Client: An arginine on the target, ribonuclease VapC from the Terrabacteria group, stands out because both acidic and nonpolar binder side chains gather around it. How does it fit into the site?

The target is: MIVDASALVCIIKGEPERAAILEVLLSAERADTGAPTLVETRLALRSLGLLGQASLNRLLDALQIGVVPFGAEHAERADEAHQLYGRGSGHPAGLNYGDCMAYAVASVEGRRLLFKGNDFIHIDIESAL

The starting minibinder is: MLEKLKRIIASLDKADKFVPKMKKEDPENKEEWSETKKDLTKAMLDLIKLYKEQKAREKAAAQ

Co-folded model of the target and the binder:
């Protein structure tokens, strides 16, 4: 599966959905995150300082979450996703920049996406939840 | 073993969610509760790693 920033942030911050997300990740054979998603997650955790960054690194290590390189095919898919599902497209999904990156990695790699909330429920990507 | 580890992780998750309430209700020990939250987070992450390692060992043994 491909892990969105919303899921990683949920675990580190202890949000209500953490138990459900951990259940999926503990059962998973393989979980990875896209390189842009890792940056987005670090930015989202910046307010927690060094503790938040250290906790993220330990989580990725503990769950053996790898990083998928983001290449030209991913970039093209992300641009298409923003045109179809992005903010201002008229689509109810209203994907932001980071959502388009996570979608593109999951879509190109042919893997389910693990996310928190409703950002991706209106589009053609399978949820890992 | 795996089921016991999952239950312990779930118990730590519940305890961790109580810390913000205790910081408000017991302000004289606010810094102690902050340290408790750090310890709970570390313990939970260590148990997650142990769970994955144990699962991998059990998978290898079944092959």
């Amino acid at each position: 599966m491909i892990v969105d920033a919303s899921a990683l942030v949920c675990i580190i911050k202890g949000e209500p959905e953490r138990a459900a997300i951990l259940e999926v990740l503990l059962s998973a054979e393989r979980a990875d995150t896209g390189a842009p998603t890792l940056v987005e997650t670090r930015l989202a955790l910046r307010s927690l300082g060094l503790l938040g960054q250290a906790s993220l690194n330990r989580l990725l290590d503990a769950l053996q979450i790898g990083v998928v390189p983001f290449g030209a095919e991913h970039a093209e898919r992300a641009d298409e996703a923003h045109q179809l599902y992005g903010r201002g497209s008229g689509h109810p999904a209203g994907l932001n920049y980071g959502d388009c990156m996570a979608y593109a990695v999951a879509s190109v790699e042919g893997r389910r996406l693990l996310f928190k909330g409703n950002d991706f429920i209106h589009i053609d990507i399978e949820s890992a939840l | 073993m795996l089921e016991k580890l999952k239950r312990i992780i779930a118990s730590l998750d519940k305890a961790d969610k109580f810390v913000p309430k205790m910081k408000k209700e017991d302000p004289e020990n606010k810094e102690e509760w902050s340290e408790t939250k750090k310890d709970l987070t570390k313990a939970m992450l260590d148990l997650i790693k142990l769970y994955k390692e144990q699962k991998a060992r059990e998978k290898a043994a079944a092959q």

Consultant: That is target Arg18, which pairs with Asp13 and Asp16 on the binder's first helix and touches Met44 on the second. The second helix also covers a series of target leucines bordered by charged residues. All structures and outcomes here are computed, so they are plausible predictions that no measurement has verified. Each design is compared with the best so far, the parent sequence.

Client: What happens on changing binder aspartate 13 to asparagine?

Consultant: Predicted binding is reduced. Asp13 forms a salt bridge with target Arg18, and with asparagine the binder has no reliable placement. The side chains are similar in size, which suggests that the charge matters.

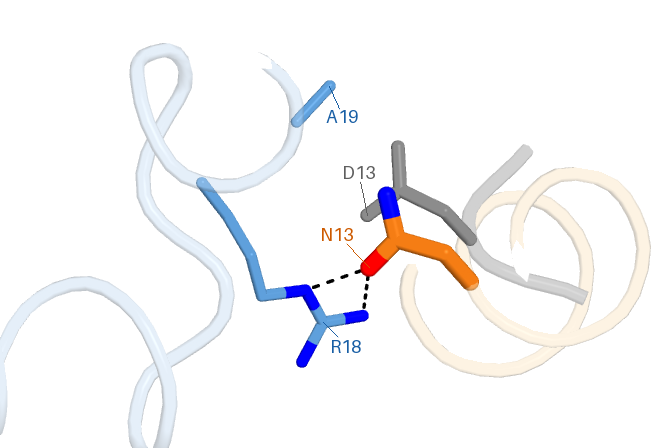
Aspartate 13 to asparagine, with the old side chain gray, the new one orange, and target Arg18 and Ala19 blue. Only one of the repeated predictions is pictured each time, with dashes for its possible hydrogen bonds; the text goes by what most predictions agree on, which may be fewer bonds.

Client: And aspartate 13 to tyrosine?

Consultant: This design is also a poorer predicted binder, and its position on the target is uncertain. Neither a small amide nor a large ring stands in for aspartate, probably because neither offers Arg18 a negative charge.

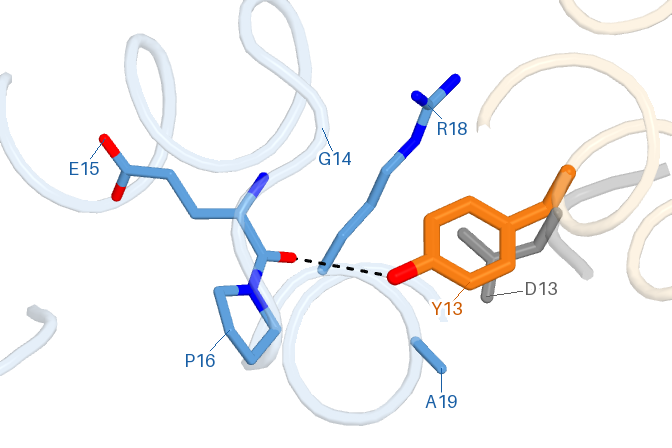
Aspartate 13 to tyrosine, near target Glu15, Pro16 and Arg18.

Client: What about binder lysine 6 to glutamine?

Consultant: The substitution is computed to be unfavorable. Lys6 pairs with target Glu23, and neutral glutamine cannot keep that salt bridge. This is the likely cause, though the new complex is too uncertain to show what glutamine does.

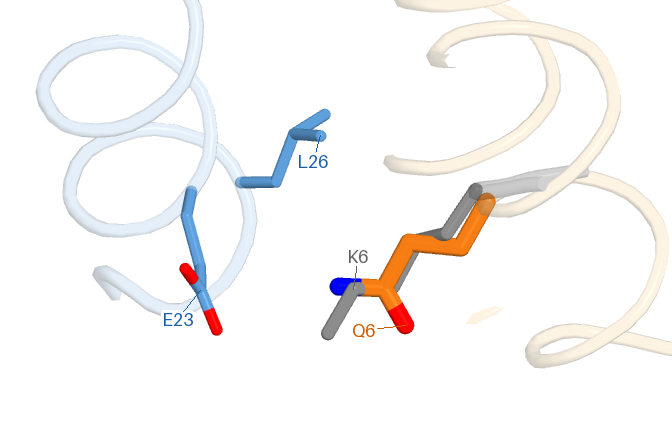
Lysine 6 to glutamine, with target Glu23 and Leu26.

Client: On the second helix, how does lysine 49 to leucine fare?

Consultant: It is predicted to destabilize the complex. Lys49 makes a salt bridge to target Asp61 while resting against Ala62. With leucine, no dependable arrangement emerges, so a nonpolar side chain alone seems insufficient here.

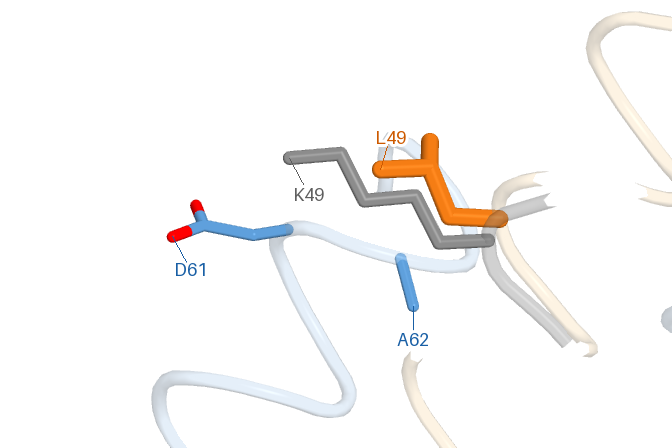
Lysine 49 to leucine, with target Asp61 and Ala62.

Client: And binder tyrosine 51 to phenylalanine?

Consultant: Predicted binding is essentially unchanged. Either ring lies against target Leu26, so the hydroxyl appears dispensable. The starting design remains the parent sequence.

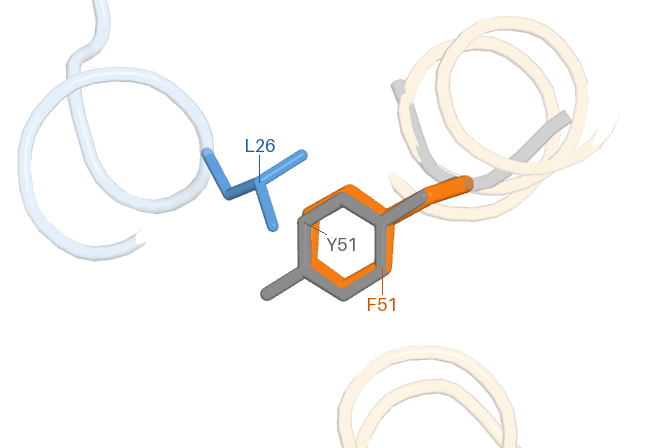
Tyrosine 51 to phenylalanine, beside target Leu26.

Client: What does binder lysine 42 to tryptophan do?

Consultant: Predicted binding is greatly improved. Lys42 touches only target Arg58, which is also positive. Tryptophan keeps that contact, extends over target Leu51 and Ala54, and hydrogen bonds to Ser55. Its broad, uncharged ring and polar NH probably suit this mixed surface. The parent sequence now carries Trp42.

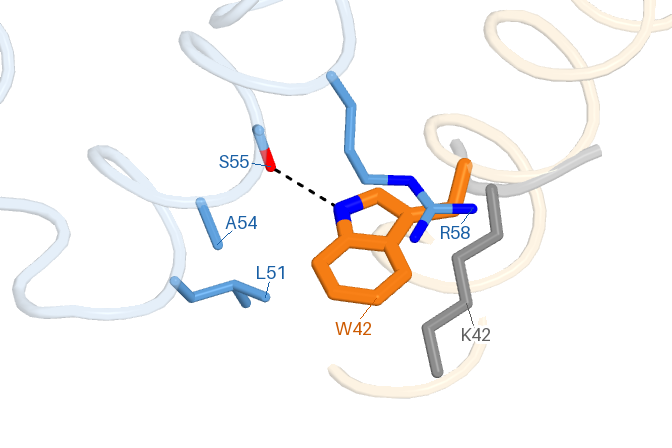
Lysine 42 to tryptophan, with target Leu51, Ala54, Ser55 and Arg58.

Client: How about binder lysine 37 to phenylalanine?

Consultant: The modelled interface deteriorates. Lys37 only grazes target Lys13, and phenylalanine merely brushes Ile12, Lys13 and Gly14. Elsewhere, binder Asp13 gains a backbone hydrogen bond with target Arg18 and binder Met44 reaches target Leu22, while binder Leu45 loses target Ser55. These mixed shifts do not clearly explain the result. Lys37 stays.

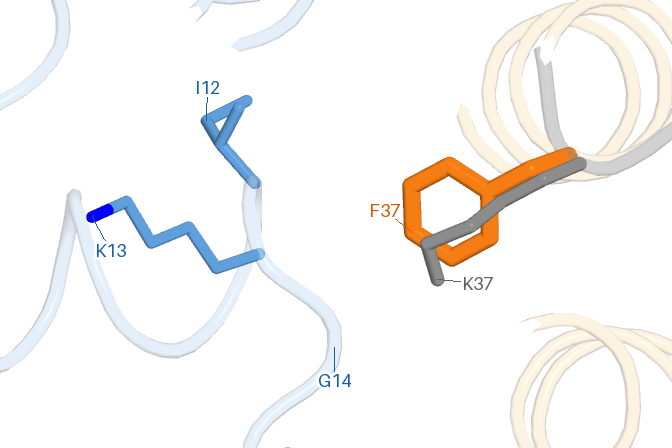
Lysine 37 to phenylalanine, with target Ile12, Lys13 and Gly14.

Client: And binder leucine 45 to phenylalanine?

Consultant: This design is a better predicted binder. In the parent sequence, Leu45 sits against target Ser55, Arg58 and Leu59. Phenylalanine retains these and also reaches Ile11 and Ile12, apparently filling a largely nonpolar space more completely. Binder Lys52 loses its contact with target Leu63, but the balance favors Phe45, which joins Trp42 in the parent sequence.

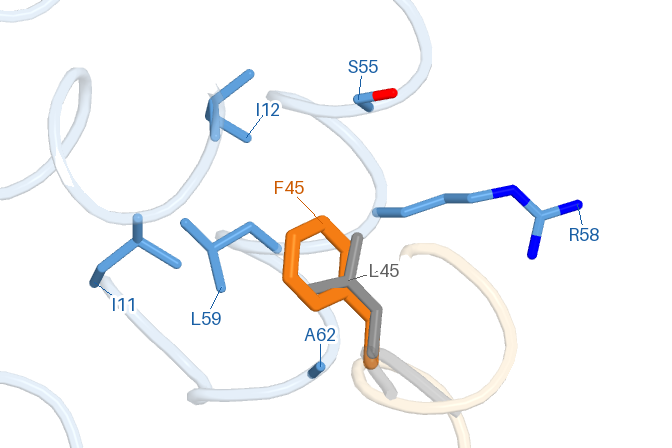
Leucine 45 to phenylalanine, among target Ile11, Ile12, Ser55, Arg58 and Leu59.

Client: What follows from binder lysine 38 to glutamine?

Consultant: The substitution is computed to be about neutral. Glutamine keeps the contact with target Leu51 and adds a hydrogen bond to Ser55, and binder Lys37 no longer lies near the like charge of target Arg18. The new bond may simply replace one to water. The parent sequence is kept.

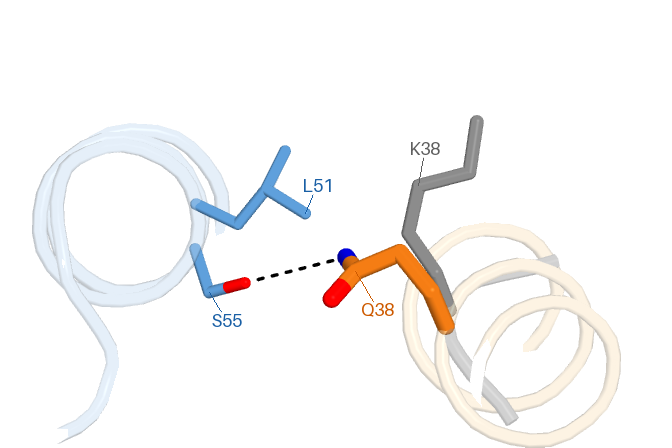
Lysine 38 to glutamine, with target Leu51 and Ser55.

Client: What does tyrosine 51 to phenylalanine do in this parent sequence?

Consultant: Again, predicted binding is about the same. The ring meets target Leu26 with or without its hydroxyl, and Tyr51 is retained.

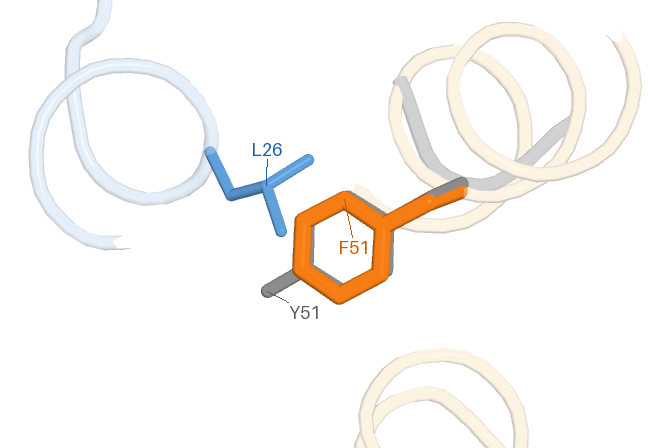
Tyrosine 51 to phenylalanine, with target Leu26.

Client: And binder lysine 52 to methionine?

Consultant: The modelled interface holds about level. Lys52 hydrogen bonds to the backbone of target Leu25 and Ala28, whereas methionine leans on Leu63. Binder Lys55 also shifts a backbone hydrogen bond from target Ser27 to Ala28. The gains plausibly offset the losses, and Lys52 stays.

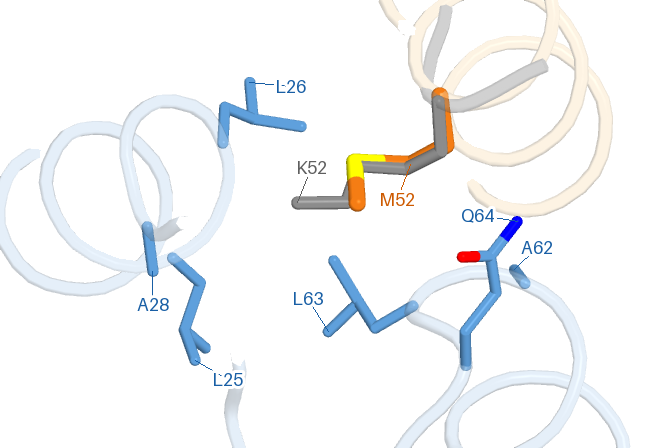
Lysine 52 to methionine, with target Leu25, Ala28 and Leu63.

Client: Back on the first helix, what about lysine 17 to histidine?

Consultant: This is a comparable predicted binder. Lys17 hydrogen bonds to the backbone of target Pro16, while histidine touches Gly14 and bonds to its backbone. Binder Lys37 again ends up away from target Arg18. It looks like an even trade, and histidine is not carried forward.

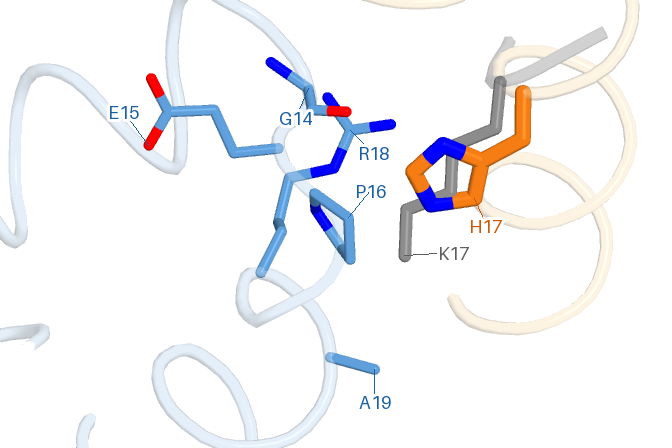
Lysine 17 to histidine, near target Gly14, Pro16 and Arg18.

Client: How does binder tryptophan 42 to serine fare?

Consultant: Predicted binding is reduced. Serine hydrogen bonds with target Arg58, including through backbone, but gives up the ring's packing and its bond to Ser55. Binder Lys38 also loses target Leu51, and binder Phe45 loses target Ile11. The lost packing seems to outweigh both the new bonds and the separation of binder Lys37 from target Arg18. Trp42 stays.

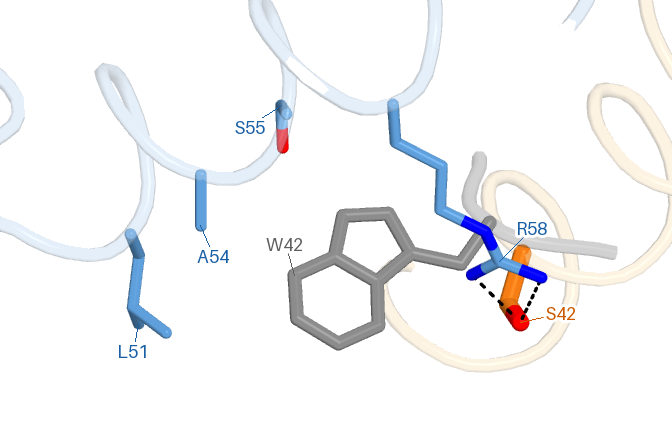
Tryptophan 42 to serine, with target Leu51, Ala54, Ser55 and Arg58.

Client: Suppose the binder combines proline 20 to aspartate, lysine 38 to glutamine and leucine 47 to valine?

Consultant: Together they are predicted to stabilize the complex, and all three enter the parent sequence. Gln38 keeps target Leu51 and adds the hydrogen bond to Ser55. Binder Ile9 now meets target Leu26, and binder Lys37 is clear of target Arg18. Positions 20 and 47 make no lasting contact with the target before or after. Replacing proline might steady the first helix, but no single substitution can take the credit, and Gln38 alone is about neutral.

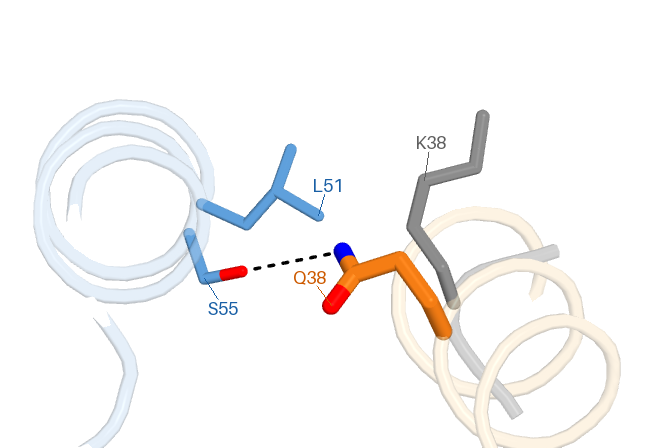
Lysine 38 to glutamine in the combined design, with target Leu51 and Ser55.

Client: What about binder tryptophan 42 to glycine?

Consultant: The modelled interface deteriorates sharply. The ring's contacts give way to just a backbone hydrogen bond with target Arg58. Binder Gln38 loses its bond to target Ser55, and binder Phae45 loses target Ile11 and Ile12. As with serine, this suggests that tryptophan also supports its neighbors, and glycine may loosen the helix besides. Trp42 is retained.

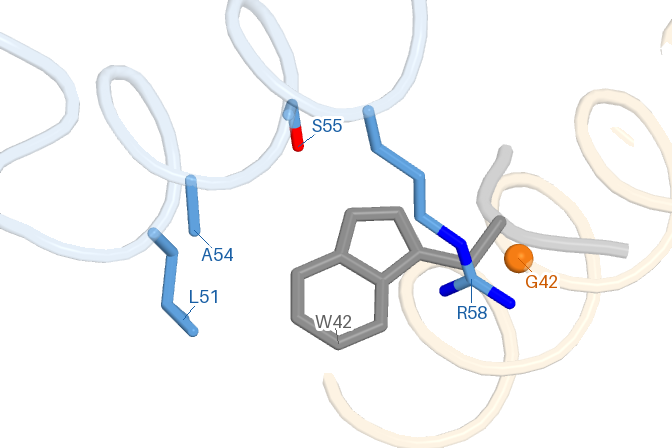
Tryptophan 42 to glycine, with target Leu51, Ala54, Ser55 and Arg58.

Client: And binder lysine 6 to methionine, aspartate 46 to glutamate and isoleucine 48 to lysine together?

Consultant: That design is a far poorer predicted binder, with no trustworthy placement on the target. In the parent sequence, Lys6 pairs with target Glu23, Asp46 pairs with target Arg58, and Ile48 nestles among target Leu22, Leu26, Ala62 and Leu63. Methionine removes a charge, glutamate lengthens the acid, and lysine brings a charge to a nonpolar patch. Any of these could contribute, and none is kept.

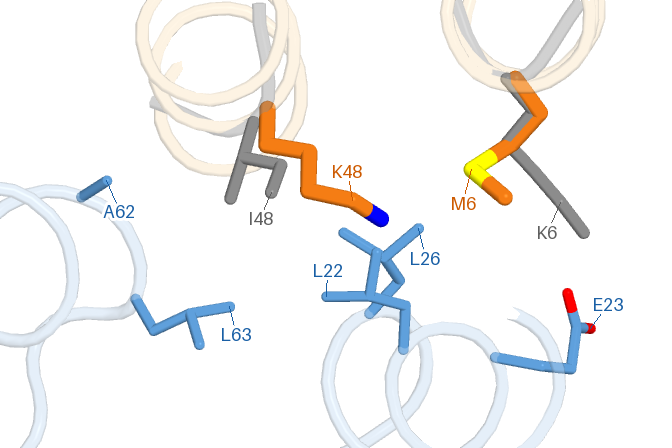
Isoleucine 48 to lysine and lysine 6 to methionine, laid onto the parent's pose, with target Leu22, Glu23, Leu26, Ala62 and Leu63.

Client: What does binder lysine 59 to arginine do?

Consultant: It leaves predicted binding effectively unchanged. Both side chains form a salt bridge with target Glu29, and arginine's extra packing against that residue appears to add little. Lys59 stays.

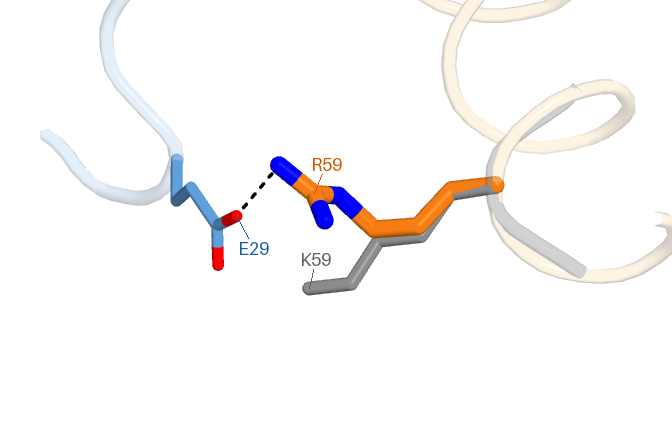
Lysine 59 to arginine, beside target Glu29.

Client: Which design is best overall?

Consultant: The one carrying Asp20, Gln38, Trp42, Phe45 and Val47. It is a far better predicted binder than the start, and its interface is modelled with confidence.

Its sequence is: MLEKLKRIIASLDKADKFVDKMKKEDPENKEEWSETKQDLTWAMFDVIKLYKEQKAREKAAAQ

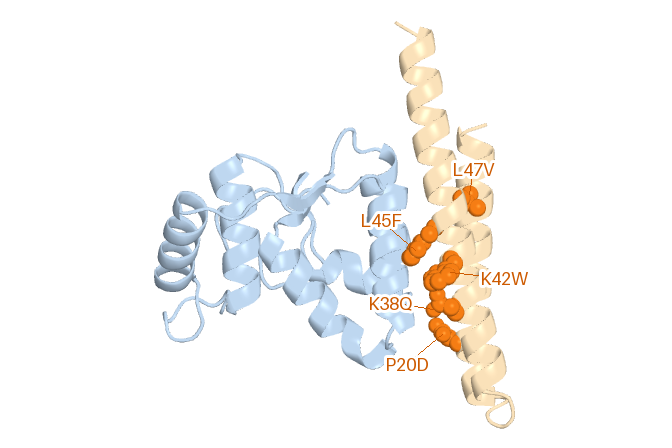
The whole final complex, with the target pale blue, the binder pale orange, and side chains that differ from the start as orange spheres.

Client: So what does this target want from a binder?

Consultant: The predictions favor large aromatic side chains at two places on the second helix: tryptophan at 42, against target Leu51, Ala54, Ser55 and Arg58, and phenylalanine at 45, reaching target Ile11, Ile12 and Leu59. Nonpolar Ile48 suits the patch around target Leu22 and Leu63, although no design isolates its role.

Around that core, they favor complementary charges: binder Asp13 for target Arg18, Lys6 for target Glu23, and Lys49 for target Asp61. Binder Asp16 and Asp46 also pair with the target's arginines. Positions 17, 38, 51, 52 and 59 tolerate the alternatives discussed, while Asp20, Gln38 and Val47 are favored as a group.

The predictions argue against neutralizing binder positions 6, 13 or 49, shrinking Trp42, or placing phenylalanine at 37, where it finds little to rest on. A charge at 48 is probably best avoided too.